A phenylalanine on a β-strand is the only aromatic residue in the site studied here on large ribosomal subunit protein bL27. Around it lie loops rich in small polar and aliphatic residues, together with a group of basic side chains. The binder is an antibody Fv, and residues are numbered sequentially along each chain. All structures are generated by a model, and every effect on binding is a prediction drawn from them rather than a measurement.

Target sequence: MAHKKAGGSSRNGRDSEGRRLGVKKFGGEIVVSGNIILRQRGTKYHPGANVGLGKDHTIFATTPGNVKFHKGFRGRMFVSVVAEA

Starting antibody: VH: EVQLVESGGGLVQPGRSLKLSCLASGSTDNIAYMKWIRQAPGKGLEWVASIILVGSDIYYADTVKGRFTISRDNARNTLYLQMTSLRSEDTALYYCAALEPSDDDDQDEFWGPGTVVTVSS VL: EIVLTQSPTTMAASPGEKVTLNCLASSSIYYVTWYQQKSGASPKLWIYGRSNLVSGVPNRFSGSGSGTSYSLAISSMEAEDVATYYCLHETRNNELTFGAGTKLELK

Computed backbone of the complex, before any changes:
């Protein structure tokens, strides 16, 4: 295959429920207050420090900083915004 | 779309109090941040206070700390600024602004037209 | 703690000229946000993050900079661009600081 470009074997297997689910900001990315970090149906990712969780389970930054994905209590995945790059 | 309308401004003597209101209408369910910004006549913008509605975190500028109180009535979709011990330096047009969480390409803020506060003998 | 210094205080430009407005931070920051305010109107968010234009902002606008030095540029001045432009920094403690503004006029 043409070296792992995003266009591998299938491009359009997206969920037809109308929302574009998934991670919008990766670990280490800089965000501002109000930036959406990820959209999800449930709490696959839990809100950590300096993020909010919307009614639709969207995780967004509540302060400027860098995105950090990390495991927390009982092995659950958390998303935080931290001061360090 | 969110619309914001401020009210409660007026002419008051130094040392008195005023309570400003900011009514949010339209599609308000996703508002996550609200703030007060003021602008003295012929001057620039100055931040006054913010509230992050998720978790109810509150922040004040040093110039108003201890004198002003920001609060919100979620049932009425109204943001308040209780101002006490008013000084002539508090004379300004007071704006209310709101922010919804958004993708990078879709970030926007909503602002009201402001309410005038004049502190003068 | 962070002071934003905007220069020039006032600038005039003819239609079609390139315009550059500067925002200098007192210490290193990651980005500034820009607001446009027309006379008699509320401020509008204009450029946020490092260089993202708000929906509806003409493509002749751009934001750039790093460290202590940031700028807003207009590739070709138009009459509708007459306004005062403010840069803003939000600290990691959610404290907001505005620059004093640059008033852009039509020559």
């Amino acid at each position: 295959m043409a070296h792992k470009k995003a266009g591998g074997s299938s491009r359009n297997g997206r969920d037809s429920e109308g929302r574009r689910l998934g991670v919008k900001k990766f670990g280490g990315e800089i965000v501002v207050s109000g930036n959406i970090i990820l959209r999800q149906r449930g709490t696959k990712y839990h809100p950590g420090a300096n993020v909010g969780l919307g009614k639709d389970h969207t995780i967004f930054a509540t302060t400027p900083g860098n995105v950090k994905f990390h495991k927390g209590f009982r092995g659950r995945m958390f998303v935080s915004v931290v001061a360090e790059a | 779309e969110v619309q914001l309308v401020e009210s409660g401004g007026g002419l008051v003597q130094p040392g008195r109090s005023l309570k400003l209101s900011c009514l949010a209408s339209g599609s308000t369910d996703n508002i996550a941040y609200m703030k007060w910004i003021r602008q003295a006549p012929g001057k620039g913008l100055e931040w006054v206070a913010s509230i992050i509605l998720v978790g109810s975190d509150i922040y004040y500028a040093d110039t108003v700390k201890g004198r002003f109180t920001i609060s919100r009535d979620n049932a009425r979709n109204t943001l308040y600024l209780q101002m006490t011990s008013l000084r002539s330096e508090d004379t300004a047009l007071y704006y209310c602004a709101a922010l919804e969480p958004s993708d990078d390409d879709d970030q926007d803020e909503f602002w009201g037209p402001g309410t005038v506060v004049t502190v003068s003998s | 703690e962070i002071v934003l210094t905007q220069s020039p205080t006032t600038m005039a430009a003819s239609p079609g000229e390139k315009v550059t407005l500067n925002c200098l931070a007192s210490s290193s920051i990651y980005y500034v946000t820009w607001y446009q305010q027309k006379s008699g109107a509320s401020p509008k968010l204009w450029i946020y993050g490092r260089s993202n234009l708000v929906s509806g902002v003409p493509n002749r606008f751009s934001g750039s900079g790093s460290g202590t030095s940031y700028s807003l540029a207009i590739s070709s001045m138009e009459a509708e661009d007459v306004a005062t432009y403010y840069c803003l920094h939000e600290t990691r403690n959610n404290e907001l600081t505005f620059g004093a503004g640059t008033k852009l006029e039509l020559k």

In the starting complex, heavy-chain Ala32, Tyr33 and Pro101 gather around that phenylalanine, the target's Phe60. In CDR-H3, Ser102 forms backbone hydrogen bonds with target Gly34 and Ile36, while Asp103 and Asp104 pair with target Arg39 and Lys25. The light chain covers target Ile30 and Val32 through CDR-L1 and reaches the Thr62–Pro64 loop through CDR-L3. Each mutant is compared with the parent, meaning the best design at that point, and replaces it only if it improves on it.

Heavy-chain L99F is predicted to be damaging. The parent's Leu99, in CDR-H3, only grazes target Ser33 and Gly34, and with phenylalanine the complex cannot be modelled reliably. A rigid ring may not fit so close to this loop. The swap is dropped.

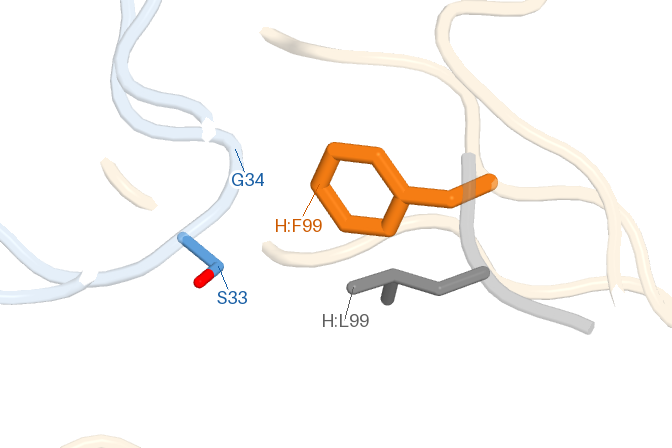
Heavy-chain L99F beside target Ser33 and Gly34, with the old side chain in gray, the new one in orange and target residues in blue. Here and below, any dashes link polar atoms that lie close in one sampled model; the text follows the consensus of the predictions, so the two can differ.

Heavy-chain Q107I is predicted to be tolerated. Gln107 of CDR-H3 brushes the target from Ser33 to Asn35, whereas isoleucine rests against Asn35. Elsewhere, light-chain Arg92 loses its hydrogen bond to the backbone of target Val82. The gain and loss may offset each other, and the parent stands.

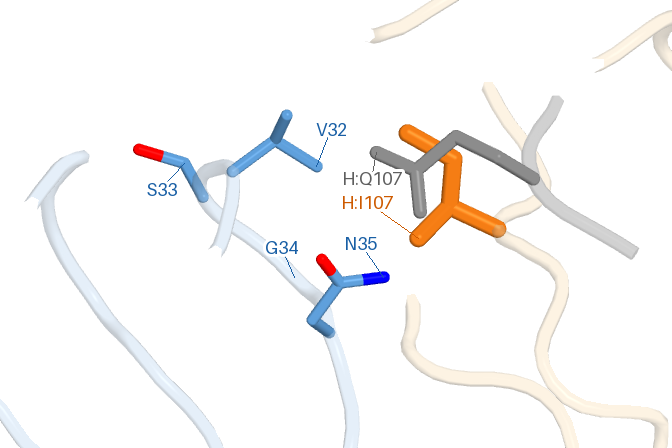
Heavy-chain Q107I with target Val32, Ser33, Gly34 and Asn35.

Light-chain E90W and N94Q, made together in CDR-L3, are disfavored by the calculation. In the parent, Glu90 hydrogen-bonds to target Ser33 and lies against Pro64, and Asn94 bonds to the backbone of Thr62. The mutant has no dependable binding mode. A bulky indole or a longer amide could each upset these polar contacts, so neither can be singled out, and both are discarded.

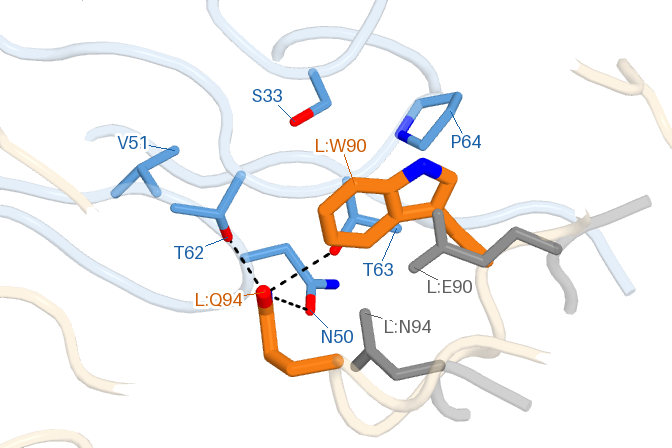
Light-chain E90W and N94Q near target Ser33, Thr62, Thr63 and Pro64.

Light-chain R92Y is predicted to be neutral and is not retained. Tyrosine keeps this CDR-L3 position's backbone hydrogen bond to target Thr63 and its contact with Ala83, giving up only the arginine's bond to the Val82 backbone. That bond, and the positive charge, appear dispensable.

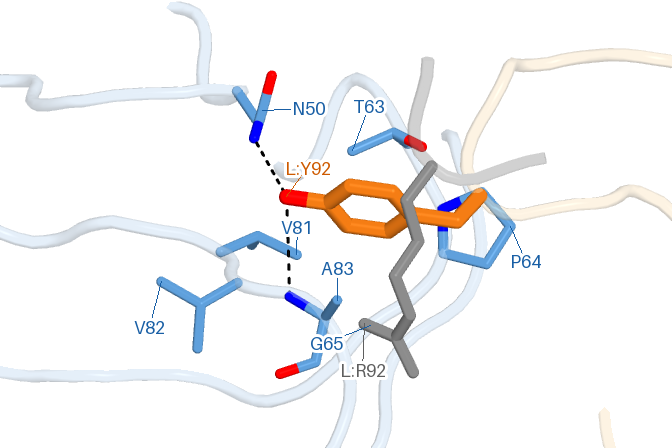
Light-chain R92Y near target Thr63, Val82 and Ala83.

Heavy-chain D57K is favored by the calculation and becomes the parent. Neither aspartate nor lysine at this CDR-H2 position holds a steady contact with the target. Nearby, heavy-chain Val54 now meets target Phe60, while light-chain Arg92 lets go of Val82. The charge reversal may act indirectly on the loop, but the contacts give no clear cause.

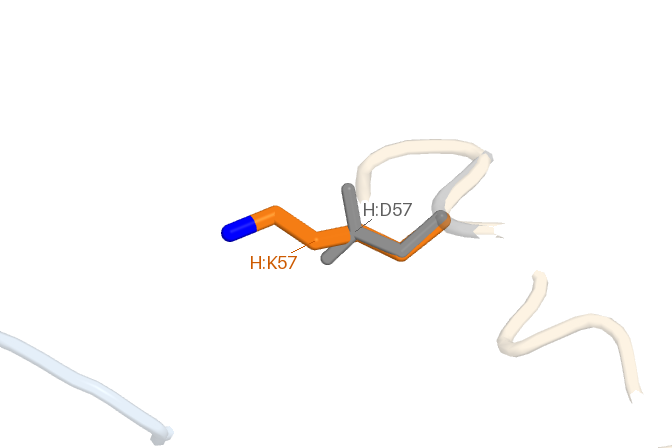
Heavy-chain D57K, with the old binder laid onto the new pose and no target residue close enough to be drawn.

Combining light-chain Y31K with N94E is predicted to be severely damaging. Tyr31 of CDR-L1 had covered target Val32 and Pro64, and Asn94 had bonded to the Thr62 backbone; the mutant yields no trustworthy placement. Lysine is a poor substitute for a ring on a nonpolar patch, and glutamate lacks the amide's hydrogen-bond donor. Either could be responsible, and neither is kept.

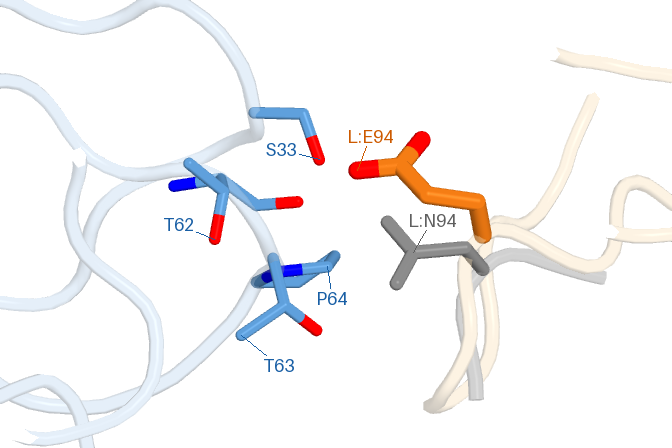
Light-chain N94E near target Thr62, Thr63 and Pro64, with the mutant laid onto the parent's pose.

Pairing light-chain Y30L with R92Y is predicted to be advantageous, and both swaps pass into the parent. Tyr30 of CDR-L1 had scarcely reached target Ala83 and Glu84, whereas leucine settles against Gly65. Tyr92 meets Ala83 as the arginine did. Light-chain Tyr31 gains contact with target Ile30 and a hydrogen bond to the Val31 backbone, while heavy-chain Tyr33 loses its hold on Gly34 and Ala61. The earlier neutrality of R92Y points toward the leucine, but that was in another parent, so the credit stays with the pair.

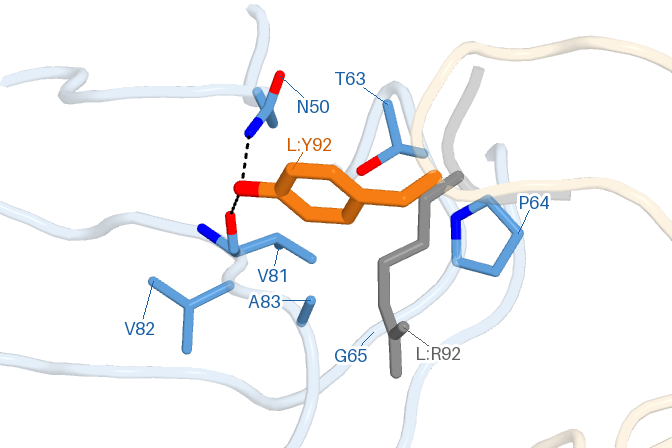
Light-chain R92Y with target Thr63, Pro64, Gly65 and Ala83.

The calculation strongly disfavors heavy-chain P101L. Leucine retains the proline's contacts with target Ile36 and Phe60 and adds Gly34, but heavy-chain Asp104 loses its salt bridge to Lys25 and its hydrogen bond to Asn35. Proline restricts the backbone, and its role in shaping CDR-H3 probably outweighs the extra contact. Pro101 stays.

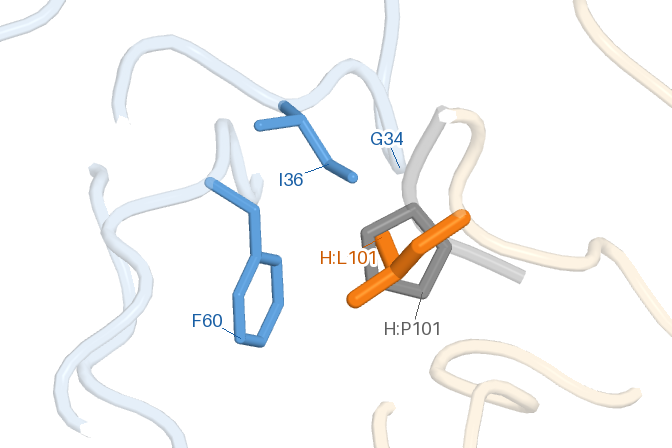
Heavy-chain P101L near target Gly34, Ile36 and Phe60, with the old binder laid onto the new pose.

Heavy-chain L99F, now made in the current parent, is predicted to be highly damaging and is set aside. Leucine skims target Ser33 and Gly34, but the larger ring skims only Ser33. Heavy-chain Tyr33 recovers its contact and hydrogen bond with Gly34, while Asp104 parts from Asn35. These shifts hardly explain so large a penalty, although both phenylalanine mutants are consistent with limited room at position 99.

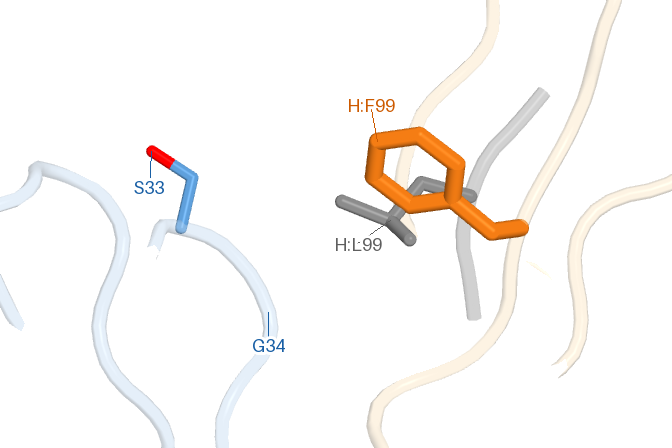
Heavy-chain L99F next to target Ser33 and Gly34.

Heavy-chain D103A is disfavored by the calculation. The aspartate's salt bridge to target Arg39 gives way to a faint contact between alanine and Ile36, and heavy-chain Asp104 again loses Asn35. A methyl group cannot complement a basic patch, which is the likely cost. The aspartate is retained.

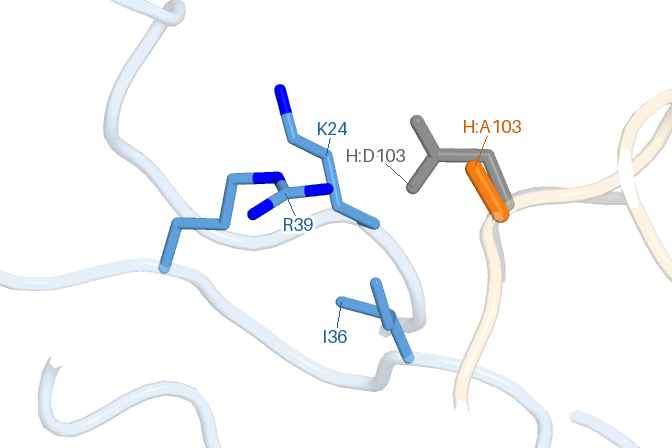
Heavy-chain D103A with target Lys24, Ile36 and Arg39.

Light-chain E90D is predicted to be severely damaging. Glutamate hydrogen-bonds to target Ser33 while lying along Pro64, and with aspartate no convincing complex emerges. Since the charge is unchanged and the side chain is only one methylene shorter, reach and geometry seem to be what matter. Glu90 remains.

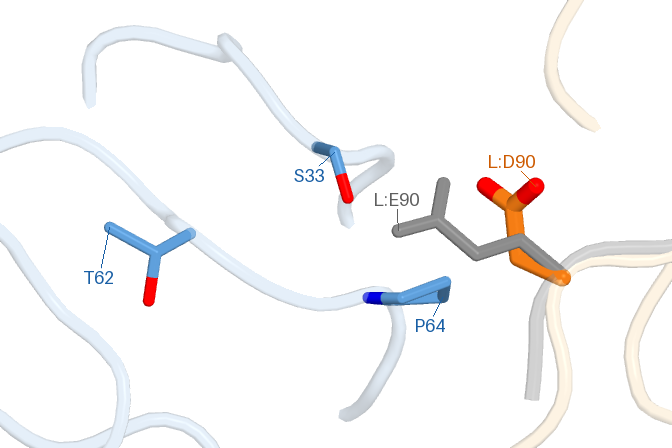
Light-chain E90D near target Ser33, Thr62 and Pro64, with the mutant laid onto the parent's pose.

The calculation favors heavy-chain Y33F, which is carried forward. In this parent, Tyr33 of CDR-H1 has only target Ser33 as a firm partner and no longer makes its original hydrogen bonds. Phenylalanine contacts Ser33, Gly34, Phe60 and Thr62. Burying an unpaired hydroxyl is costly, so removing it plausibly lets the ring sit more closely between the two target segments.

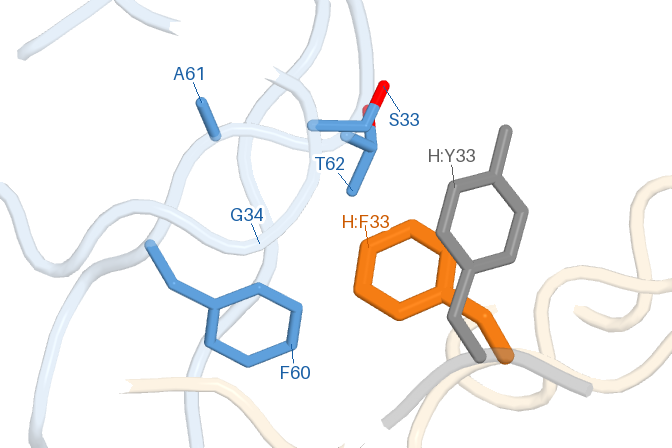
Heavy-chain Y33F among target Ser33, Gly34, Phe60, Ala61 and Thr62.

Heavy-chain D106G is predicted to be tolerated, without displacing the parent. Neither residue at this CDR-H3 position engages the target steadily. The hydrogen bond from heavy-chain Asp104 to target Asn35 disappears at no evident cost, which suggests that its loss did not drive the earlier penalties.

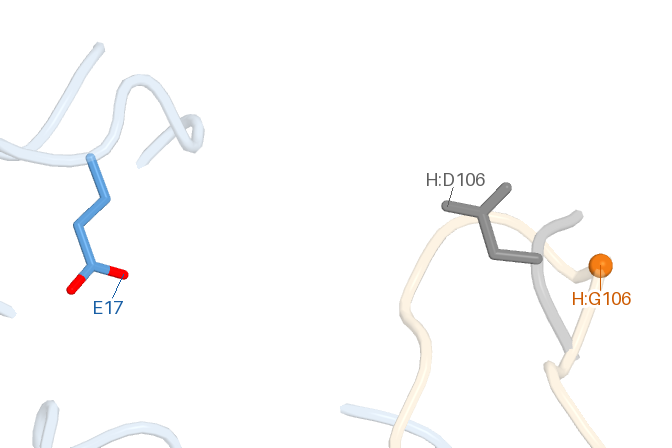
Heavy-chain D106G with target Glu17.

For light-chain G49I, the predicted effect is negligible. Isoleucine turns a marginal contact between CDR-L2 and target Val32 into a firm one, but light-chain Tyr31 loses Ile30 and its bond to the Val31 backbone. One interaction seems to be exchanged for others on the same patch, so the glycine stays.

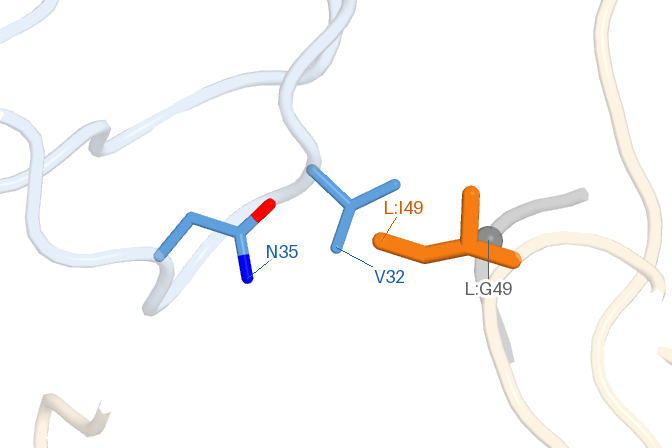
Light-chain G49I beside target Val32 and Asn35.

Heavy-chain Q107I, repeated in this later parent, is predicted to be advantageous and is adopted. Where glutamine lightly touches target Val32 through Asn35, isoleucine sits against Gly34 and Asn35. Heavy-chain Pro101 gains contact with Ile36, and Asp103 with Lys24 and Ile36, although Asp104 releases Lys25 and Asn35. The branched side chain may seat CDR-H3 more snugly. Because the same swap was neutral in the starting antibody, its value appears to depend on the changes made since.

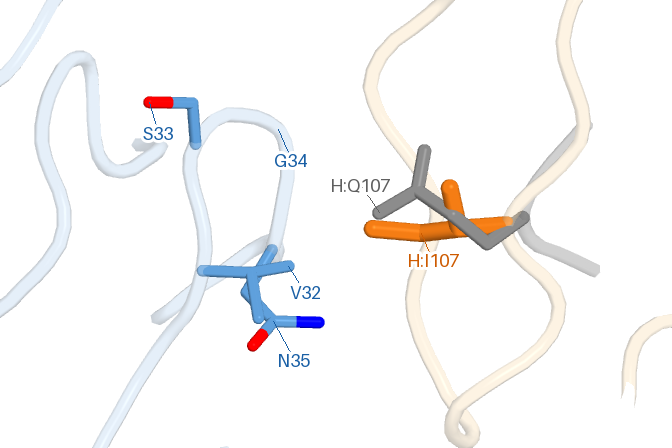
Heavy-chain Q107I against target Val32, Ser33, Gly34 and Asn35.

Heavy-chain P101I is disfavored by the calculation and is not kept. Isoleucine contacts target Ile36 and Phe60 just as proline does, but heavy-chain Asp103 loses its packing against Lys24 and Ile36, and the salt bridge to Lys25 passes from Asp105 to Asp104. As with leucine, the nonpolar contacts survive while the neighboring aspartates shift, again suggesting a conformational role for proline.

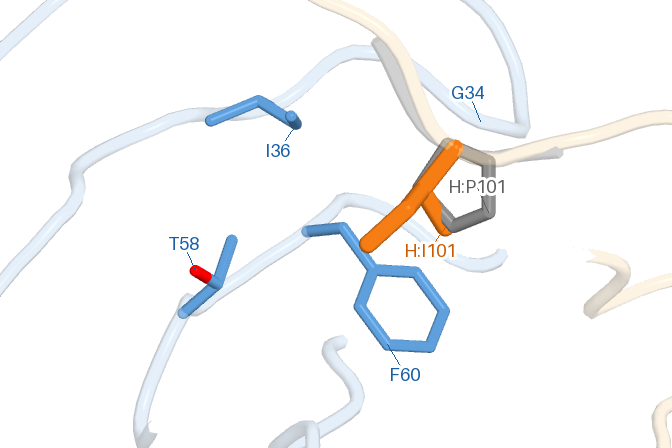
Heavy-chain P101I near target Gly34, Ile36 and Phe60, with the old binder laid onto the new pose.

Heavy-chain F33N together with light-chain T91F is predicted to be highly damaging, and both are rejected. Asparagine keeps only a trace of contact with target Ser33, abandoning Gly34, Phe60 and Thr62. Position 91 of CDR-L3 barely reaches Pro64 with either side chain. Heavy-chain Val54 and Leu99 pick up Thr62 and Ser33, respectively, while heavy-chain Asp103 loses packing with Lys24 and light-chain Tyr31 with Pro64. Removal of the ring at position 33 is the likelier cause, though the swaps are not separated.

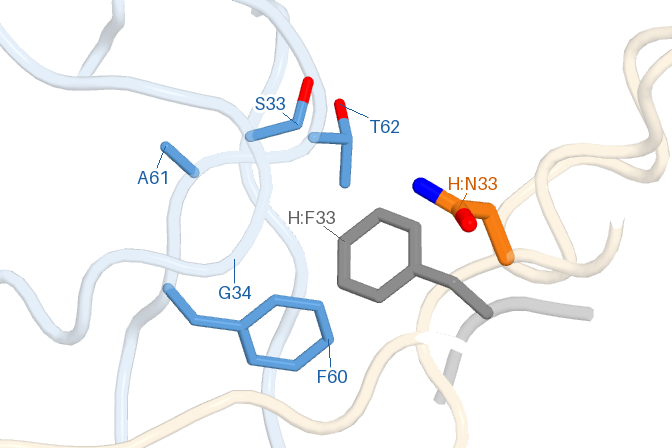
Heavy-chain F33N with target Ser33, Gly34, Phe60, Ala61 and Thr62.

The best design overall carries heavy-chain Y33F, D57K and Q107I with light-chain Y30L and R92Y. The calculation favors it strongly over the starting antibody, and its interface is modelled with confidence.

Final antibody: VH: EVQLVESGGGLVQPGRSLKLSCLASGSTDNIAFMKWIRQAPGKGLEWVASIILVGSKIYYADTVKGRFTISRDNARNTLYLQMTSLRSEDTALYYCAALEPSDDDDIDEFWGPGTVVTVSS VL: EIVLTQSPTTMAASPGEKVTLNCLASSSILYVTWYQQKSGASPKLWIYGRSNLVSGVPNRFSGSGSGTSYSLAISSMEAEDVATYYCLHETYNNELTFGAGTKLELK

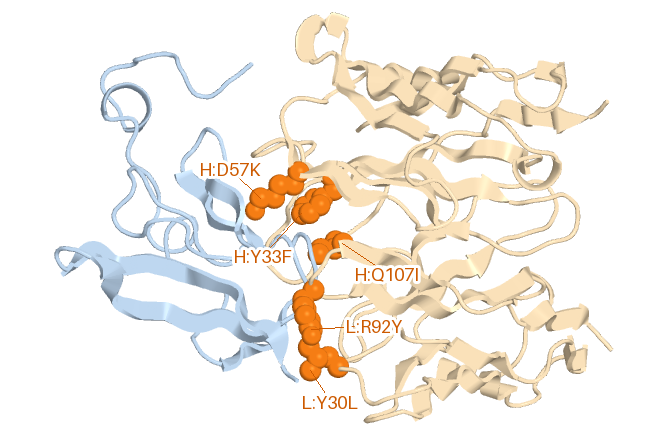
The final complex, with the target in pale blue, the binder in pale orange and the side chains that differ from the start as orange spheres.

For this target, the predictions favor a nonpolar center with precisely placed polar partners around it. Target Phe60 is surrounded by heavy-chain Ala32, Phe33, Val54 and Pro101, with a plain aromatic ring preferred at 33 and proline at 101. The target's Gly34–Ile36 loop takes backbone hydrogen bonds from heavy-chain Ser102 and, in the later background, a branched aliphatic residue at 107. Target Lys24, Lys25 and Arg39 suit acidic partners, supplied by heavy-chain Asp103 and Asp105. Lysine is favored at heavy-chain 57, for reasons that remain unclear.

On the light chain, the predictions favor full-length glutamate at 90 for target Ser33 and Pro64, and the pairing of Leu30 with Tyr92 near Gly65 and Ala83. They also support keeping Tyr31 over target Ile30 and Val32, and Asn94 at the Thr62 backbone, although these were changed only alongside other swaps. The changes to avoid are a ring at heavy-chain 99, a larger aliphatic residue in place of heavy-chain Pro101, loss of the charge at heavy-chain 103 and shortening of light-chain Glu90. Added contact alone is a poor guide, since it can come at the expense of neighboring interactions.